The binder covers a face of the ribonuclease P protein component from Gammaproteobacteria where a β-sheet meets a flanking helix. Aromatic and aliphatic side chains lie exposed there, bordered by lysines and arginines. The binder is a 79-residue miniprotein that approaches with its second and third helices and a short strand near its C-terminus.

Target sequence: MTEYCFPRHVRLLNAGDYQSVFNDTSSKVFAGEFLLLARKRDDDQTRLGLIVSKKTDKRAVGRNRIKRLVRDSFRHHKIPLSGLDIVFLARHGIKELENADLHNRLDKAWDQLAKKALKPTQNKKRDQSRQK

Starting binder sequence: QKKKEKKLSKKEIIKEFKKMLKALRKSKGNGEKALEAFMSAIEFLIDNKKKGNISKKEANKLMKELIEAAQENGFDIFD

A model of the two together, with the target as the first chain:
Amino acid sequence: MTEYCFPRHVRLLNAGDYQSVFNDTSSKVFAGEFLLLARKRDDDQTRLGLIVSKKTDKRAVGRNRIKRLVRDSFRHHKIPLSGLDIVFLARHGIKELENADLHNRLDKAWDQLAKKALKPTQNKKRDQSRQK
Amino acid sequence: QKKKEKKLSKKEIIKEFKKMLKALRKSKGNGEKALEAFMSAIEFLIDNKKKGNISKKEANKLMKELIEAAQENGFDIFD
Repeated sequence: MTEYCFPRHVRLLNAGDYQSVFNDTSSKVFAGEFLLLARKRDDDQTRLGLIVSKKTDKRAVGRNRIKRLVRDSFRHHKIPLSGLDIVFLARHGIKELENADLHNRLDKAWDQLAKKALKPTQNKKRDQSRQK
Repeated sequence: QKKKEKKLSKKEIIKEFKKMLKALRKSKGNGEKALEAFMSAIEFLIDNKKKGNISKKEANKLMKELIEAAQENGFDIFD
């Protein structure tokens, strides 16, 4: 009845969606074998896009395993990630991680990303007495 | 009192970016090098936008071109 996979409304669907994250990245998490980038949205929705190079894992089944684990972990973290557009980037070595290890690392990385997204940009908060 | 770094022309930025796209398309047999090229090109566009060397509209156009080139060159994106 309810969705339990990765429906279109929680996906980055095109180049413009990914561009918006890269252009306005407000938080990053470096986790060795992967990287998360996020931008803040104007609403409470959350979306995820994935980038997995064939050179990271040449087999389609291997890349699909990585994507499935990421999407599953993301699905269980949508509430703390509310209001973010997120890009996941696989890095070298990720295919060597066991499923449980990757899942645990992802769970921690989502929490770190959410915490960073809640913090205001310190450089801009010093000039809060003036708005154009 | 506005001390600015050397300003690159729009043409120079586009030329350098096209070199980065070419390098991305030629990155064979090394997934780490391909990702590094992709991320370096993103950082190049963002930096030049922040410096005012290209407009937001120009940076967005080039960024879209980069993402599409990466998809064509062995990155699983949009899935």

All the structures and binding effects described here are computed, and none has been measured. Each mutant is built on the working design, the best-ranked sequence up to that point, and compared with it.

## Mutant 1: Met63Gly

Binder Met63, in helix 3, rests against target Gln19. Replacing it with glycine leaves the ranking about where it was, so the starting sequence remains the working design. Gly63 hardly reaches Gln19, and binder Asn60 loses its hydrogen bond to that residue. Neither contact seems to contribute much here.

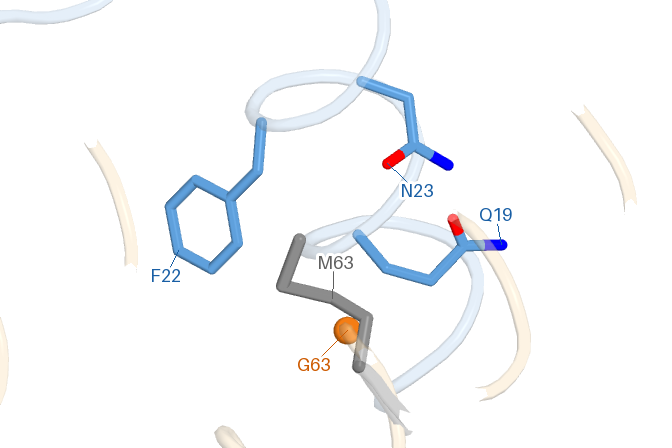
Met63Gly near target Gln19, Phe22 and Asn23, with the old side chain in gray, the new residue in orange and the target's residues in blue. Dashes in these pictures mark polar contacts in a single prediction; only those that persist from model to model count as bonds in the text.

## Mutant 2: Met39Ile

Met39, in binder helix 2, only grazes target Leu37 and Leu89. Isoleucine here is predicted to strengthen binding greatly, and it enters the working design.

Ile39 sits against target Leu35, Leu89 and Arg91. Binder Glu36 takes over from Glu32 as the salt-bridge partner of Arg91, and binder Phe38 exchanges target Phe22 for Leu89. A compact, branched side chain probably fits this hydrophobic part of the sheet more snugly than flexible methionine.

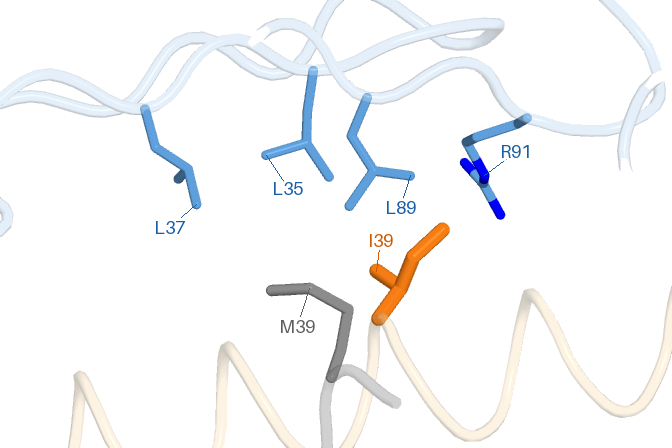
Met39Ile with target Leu35, Leu37, Leu89 and Arg91.

## Mutant 3: Leu35Met/Ile39Leu/Asn73Gln

Binder Leu35 contacts target Lys55, Arg91 and His92, Ile39 occupies its patch on the sheet, and Asn73 hydrogen-bonds to target Lys55. This mutant ranks far worse and is dropped.

Met35 makes only glancing contact, Leu39 retains just target Leu35, and Gln73 keeps a side-chain hydrogen bond to Lys55 but loses the backbone one. The substitutions are chemically mild, so exact shape probably matters around target Leu89 and Arg91, although no single change can be blamed.

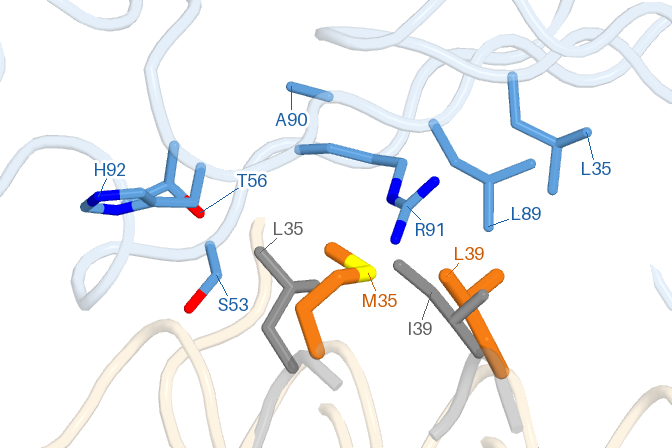
Leu35Met and Ile39Leu near target Leu35, Leu89, Arg91 and His92.

## Mutant 4: Glu32Asp

Early in helix 2, binder Glu32 lies against target His92. Shortening it to aspartate is expected to hurt, and the glutamate stays. Asp32 actually adds a hydrogen bond to His92, but binder Ile39 loses target Leu35 and binder Ile77 loses target Tyr18. Those hydrophobic losses may outweigh the new bond.

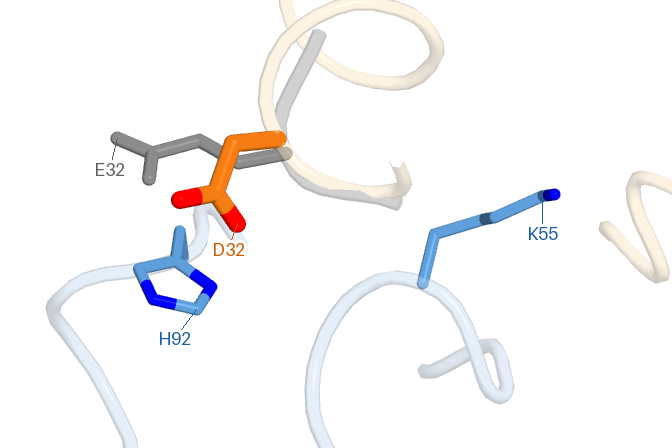
Glu32Asp beside target Lys55 and His92.

## Mutant 5: Glu36Ala/Lys64Phe/Ile67Phe

Binder Glu36 forms the salt bridge with target Arg91. In helix 3, Lys64 touches target Gln19, and Ile67 touches both Gln19 and Phe22. Computed binding falls sharply with the three substitutions, and none is kept.

The mutant cannot be placed reliably on the target, so its contacts are unknown. Losing the charge pair could be responsible, as could crowding two rings against the target helix.

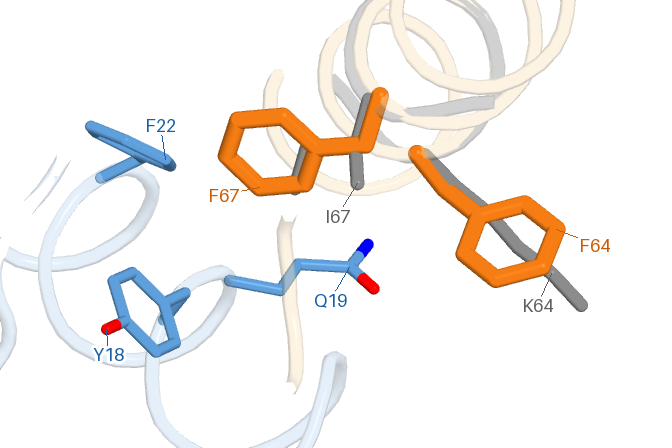
Ile67Phe and Lys64Phe laid onto the earlier design's pose, near target Tyr18, Gln19 and Phe22.

## Mutant 6: Glu36Asn/Glu43Arg/Phe78Tyr

Besides Glu36, the partner of target Arg91, this mutant changes binder Glu43, which skims target Lys28, and Phe78, which lies against target Asn14, Ala15 and Tyr18. It ranks far lower, leaving the working design unchanged.

Again the model finds no dependable binding arrangement. Removing two acids and adding an arginine plausibly suits this basic surface poorly, but the tyrosine's share cannot be separated.

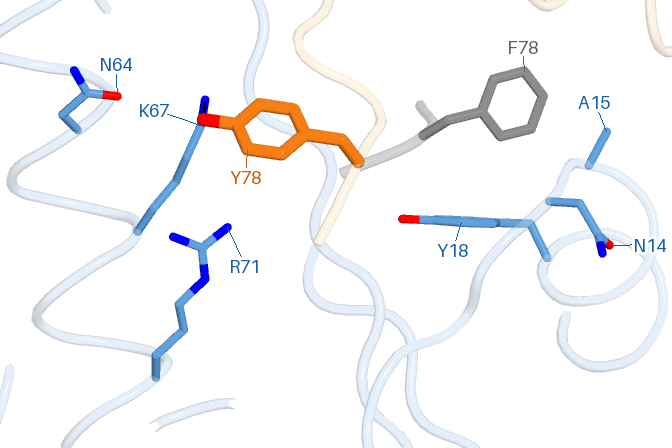
Phe78Tyr with target Asn14, Ala15, Tyr18, Lys67 and Arg71.

## Mutant 7: Ile46Gln/Asp76Met/Ile77Glu

Binder Ile46 contacts target Thr25 and Leu37. In the binder strand, Asp76 now only brushes target Val52, Lys54 and Arg63, while Ile77 contacts Tyr18 and Ile51 and makes a backbone hydrogen bond to Tyr18. The combination is expected to help, and all three substitutions are carried forward.

Gln46 hydrogen-bonds to target Thr25, Lys28 and the backbone of Phe22. Met76 takes over the hydrophobic contact with Tyr18 and Ile51, leaving Glu77 little to touch, and binder Phe38 regains target Phe22. The gain may come from adding polar bonds while keeping that patch covered.

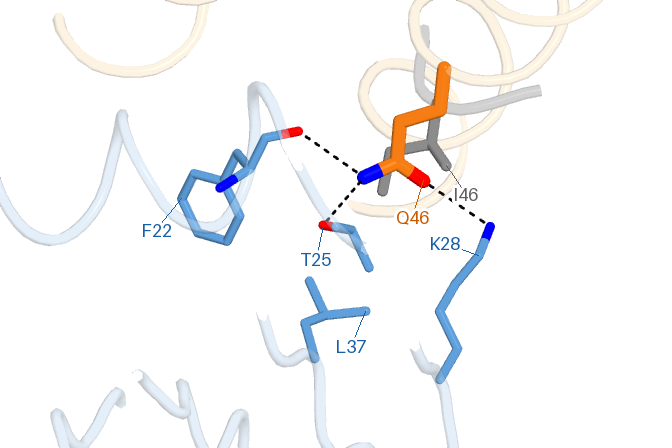
Ile46Gln among target Phe22, Thr25, Lys28 and Leu37.

## Mutant 8: Ile39Trp/Ile42Leu

Binder Ile39 currently touches target Leu35 and Arg91, and Ile42 touches target Phe22. Changing the pair is predicted to weaken binding, so both isoleucines remain.

Leu42 still meets Phe22. Trp39 spreads over target Lys28, Phe30, Leu35 and Leu37 but leaves Arg91. Wider coverage need not mean a better fit, though either substitution could account for the loss.

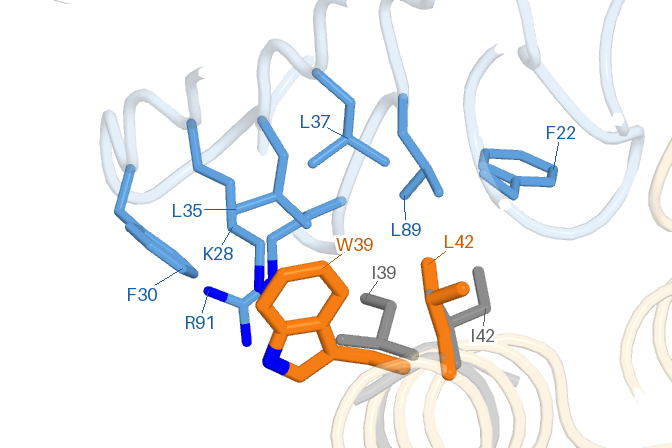
Ile39Trp and Ile42Leu with target Phe22, Lys28, Phe30, Leu35, Leu37 and Arg91.

## Mutant 9: Phe38Ile

Binder Phe38 reaches from helix 2 to target Phe22 and Leu89. With isoleucine in its place, computed binding goes down, and phenylalanine is retained. Ile38 holds no consistent contact with the target. It is hydrophobic but probably too short to span the gap that the ring fills.

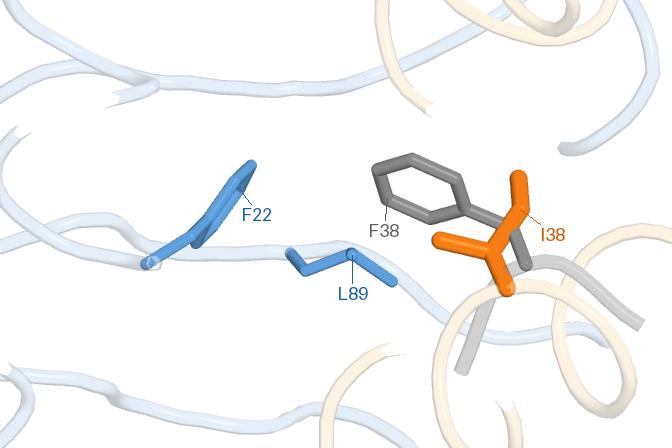
Phe38Ile with target Phe22 and Leu89.

## Mutant 10: Glu43Leu

Binder Glu43 makes only passing contact with target Lys28 and Phe30. The leucine mutant ranks higher and becomes the working design.

Leu43 settles against both residues, with no other contact changing. Although a lysine might seem to call for an acid, its long hydrocarbon stem and the neighboring ring offer a nonpolar surface, which leucine likely covers better.

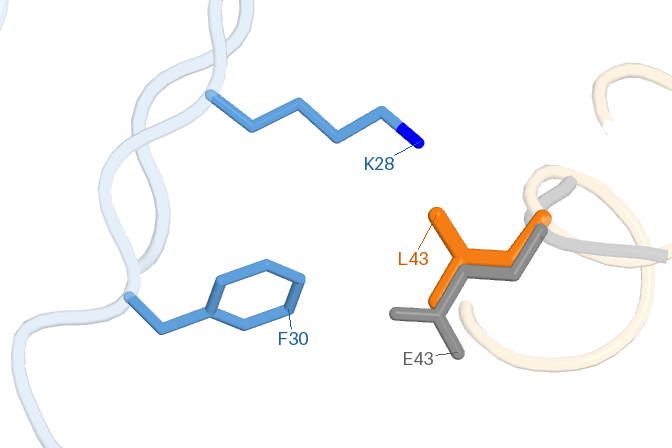
Glu43Leu beside target Lys28 and Phe30.

## Mutant 11: Lys64Ser

Binder Lys64 leans on target Gln19. Serine makes no appreciable difference to computed binding and is not adopted. The shorter side chain scarcely reaches Gln19, suggesting that this peripheral contact is dispensable.

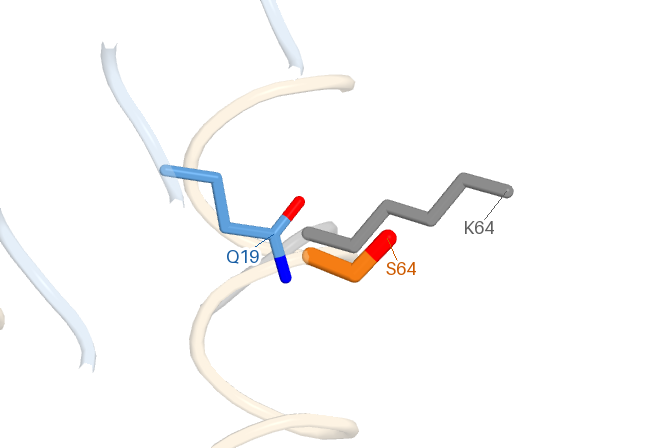
Lys64Ser next to target Gln19.

## Mutant 12: Glu77Phe/Asp79Asn

Binder Glu77 is only loosely in touch with target Leu50 and Lys54. The terminal Asp79 forms salt bridges with target Lys67 and Arg71 and a backbone hydrogen bond to Arg11. This pair ranks better, and both substitutions join the working design.

Phe77 covers target Tyr18 and Ile51, while binder Met76 leaves Ile51. Binder Gly74 and Met76 gain backbone-to-backbone hydrogen bonds with target Lys54 and Val52, pairing the strand with the target sheet. Asn79 gives up the salt bridges but touches Leu13 and makes backbone hydrogen bonds to Arg11 and Arg71. Ring burial and better strand pairing plausibly explain the gain, though the two substitutions are not tested separately.

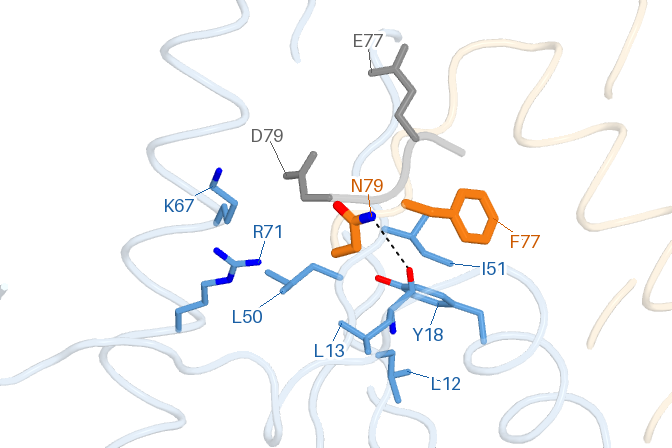
Glu77Phe and Asp79Asn with target Leu13, Tyr18, Ile51, Lys67 and Arg71.

## Mutant 13: Glu32Asp

Binder Glu32, still against target His92, is shortened again in the newer working design. This time the ranking is essentially unchanged, and glutamate stays. Asp32 again hydrogen-bonds to His92, while binder Ile39 loses target Leu89. In neither background does the extra bond bring a predicted benefit, and the contacts do not clearly explain why the cost differs.

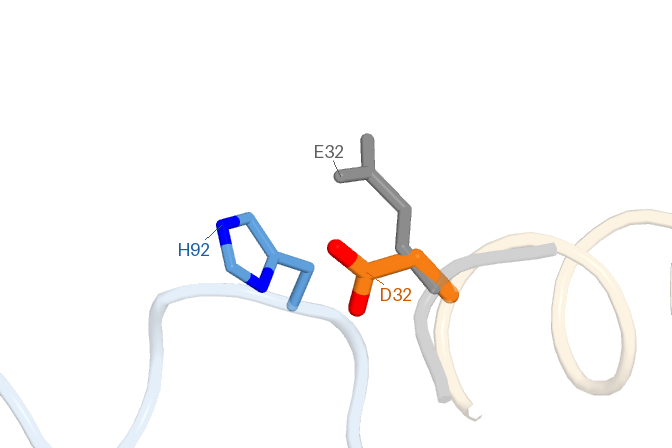
Glu32Asp with target His92.

## Mutant 14: Asn60Ser

Binder Asn60 touches target Asn23 and makes a backbone hydrogen bond to Gln19. The serine mutant ranks about level and is not carried forward. Ser60 keeps that bond and adds hydrogen bonds to Gln19 and Asn23. At an exposed edge, such bonds may do little more than replace bonds to water.

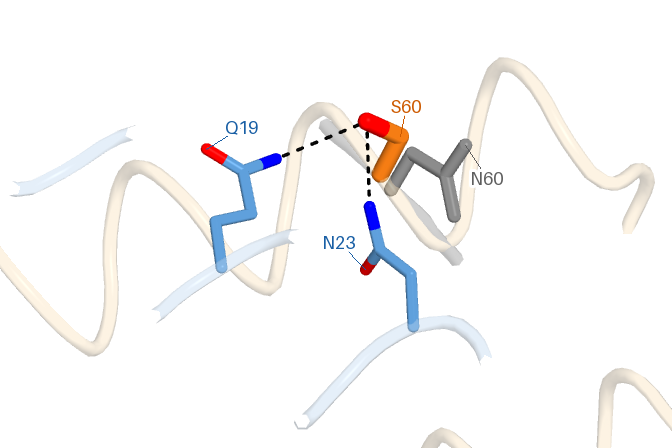
Asn60Ser near target Gln19 and Asn23.

## Mutant 15: Leu35Arg/Met63Ala/Met76Glu

Binder Leu35 rests on target Arg91 and Met63 on target Phe22, while Met76 touches target Lys54 and pairs through its backbone with Val52. Together the substitutions are predicted to weaken binding greatly, and they are discarded.

Arg35 turns to hydrogen-bond with target His92, Ala63 leaves Phe22, and Glu76 forms a salt bridge with Lys54 but loses the backbone pairing. Binder Ile39 also loses target Leu89. The new polar contacts apparently cannot repay the lost packing and strand pairing.

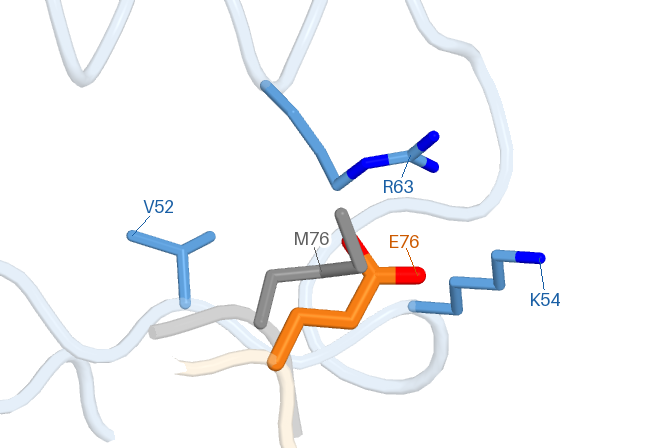
Met76Glu beside target Val52, Lys54 and Arg63.

## Mutant 16: Gly31Leu/Leu35Phe/Phe38Glu

Binder Gly31 lies just within reach of target Lys55, Leu35 contacts target Arg91, and Phe38 sits among target Phe22, Ile51 and Leu89. The mutant ranks far below the working design and is set aside.

No trustworthy placement emerges. A carboxylate in the hydrophobic site of Phe38 is a likely culprit, given that even isoleucine ranks worse there, but added bulk at 31 and 35 may contribute.

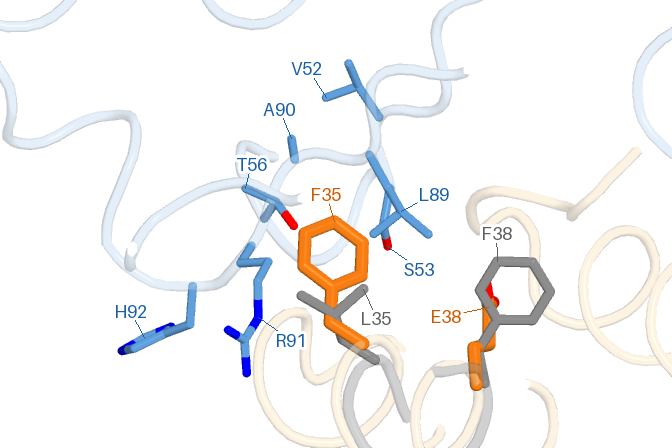
Leu35Phe and Phe38Glu laid onto the earlier design's pose, near target Val52, Ser53, Leu89, Arg91 and His92.

## Mutant 17: Gln46Ile/Met63Ile

Binder Gln46 hydrogen-bonds to target Thr25, Lys28 and the Phe22 backbone, and Met63 touches the Phe22 side chain. Computed binding holds steady with isoleucine at both positions, so the working design stands.

Ile46 returns to target Thr25 and Leu37, Ile63 contacts target Gln19, Phe22 and Asn23, and binder Leu43 loses target Lys28. Either position 46 accepts both kinds of side chain, or gains at 63 offset a loss there.

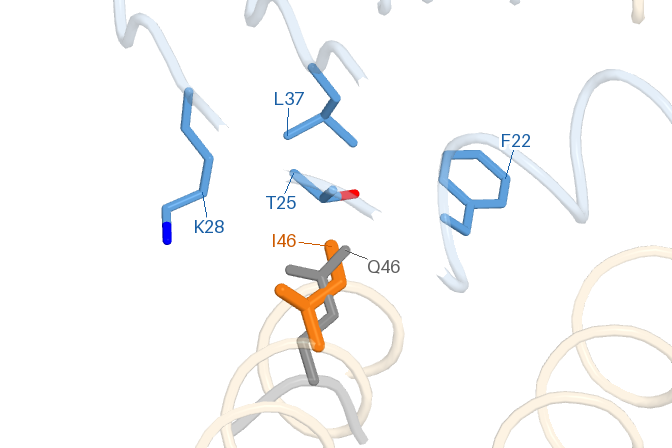
Gln46Ile with target Phe22, Thr25, Lys28 and Leu37.

## Mutant 18: Phe38Trp/Ile39Leu/Phe77Tyr

Binder Phe38 contacts target Phe22, Ile51 and Leu89, Ile39 contacts Leu89 and Arg91, and Phe77 covers Tyr18 and Ile51. These substitutions are expected to hurt badly, and none is retained.

Trp38 keeps the same partners, but Leu39 trades target Leu89 for Leu35, and Tyr77 withdraws from its patch. Binder Gly74 loses its backbone bond to target Lys54, and binder Phe75 leaves Ile51. Extra bulk or the tyrosine hydroxyl may unseat the strand, though the causes cannot be separated.

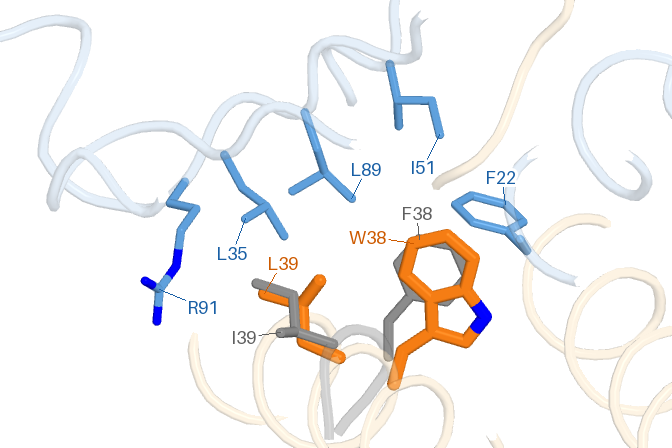
Phe38Trp and Ile39Leu with target Phe22, Leu35, Ile51, Leu89 and Arg91.

## The final design

The best design overall is mutant 12, which differs from the start by Met39Ile/Glu43Leu/Ile46Gln/Asp76Met/Ile77Phe/Asp79Asn. It ranks far better than the starting binder, and its interface is predicted with confidence.

Final binder sequence: QKKKEKKLSKKEIIKEFKKMLKALRKSKGNGEKALEAFISAILFLQDNKKKGNISKKEANKLMKELIEAAQENGFMFFN

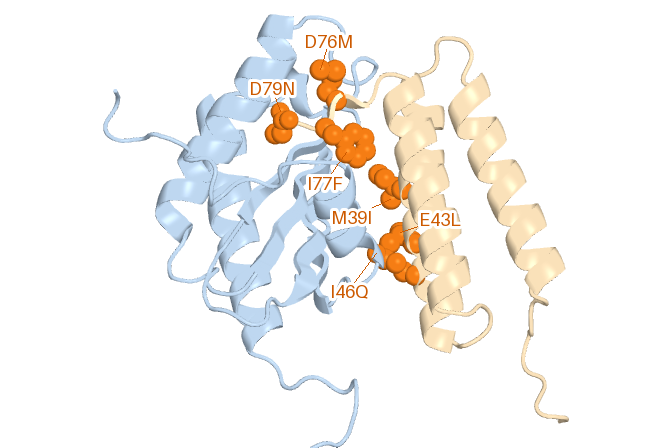
The final complex, with the target in pale blue, the binder in pale orange and the side chains that differ from the start as orange spheres.

## What this target wants

The predictions favor closely fitted hydrophobic side chains on binder helix 2. Single substitutions support phenylalanine at 38, among target Phe22, Ile51 and Leu89; isoleucine at 39, against Leu89 and Arg91; and leucine at 43, over Lys28 and Phe30. Binder Leu35 covers target Arg91, and binder Ile42 and Ile67 meet target Phe22, although these are changed only in combinations.

They also favor a C-terminal strand that pairs with target Val52 and Lys54 and keeps Tyr18 and Ile51 under nonpolar side chains, as binder Phe75 and Phe77 do, with Met76 providing backbone pairing and Asn79 at the end. Binder positions 60 and 64 tolerate serine, and 46 and 63 appear to allow some choice.

The predictions argue against shortening the side chain at binder 38 or trading hydrophobic packing and backbone pairing for exposed hydrogen bonds and salt bridges. Tryptophan at 38 or 39, leucine at 39 and loss of Glu36 occur only in combinations that rank lower, so they warrant caution without being individually ruled out.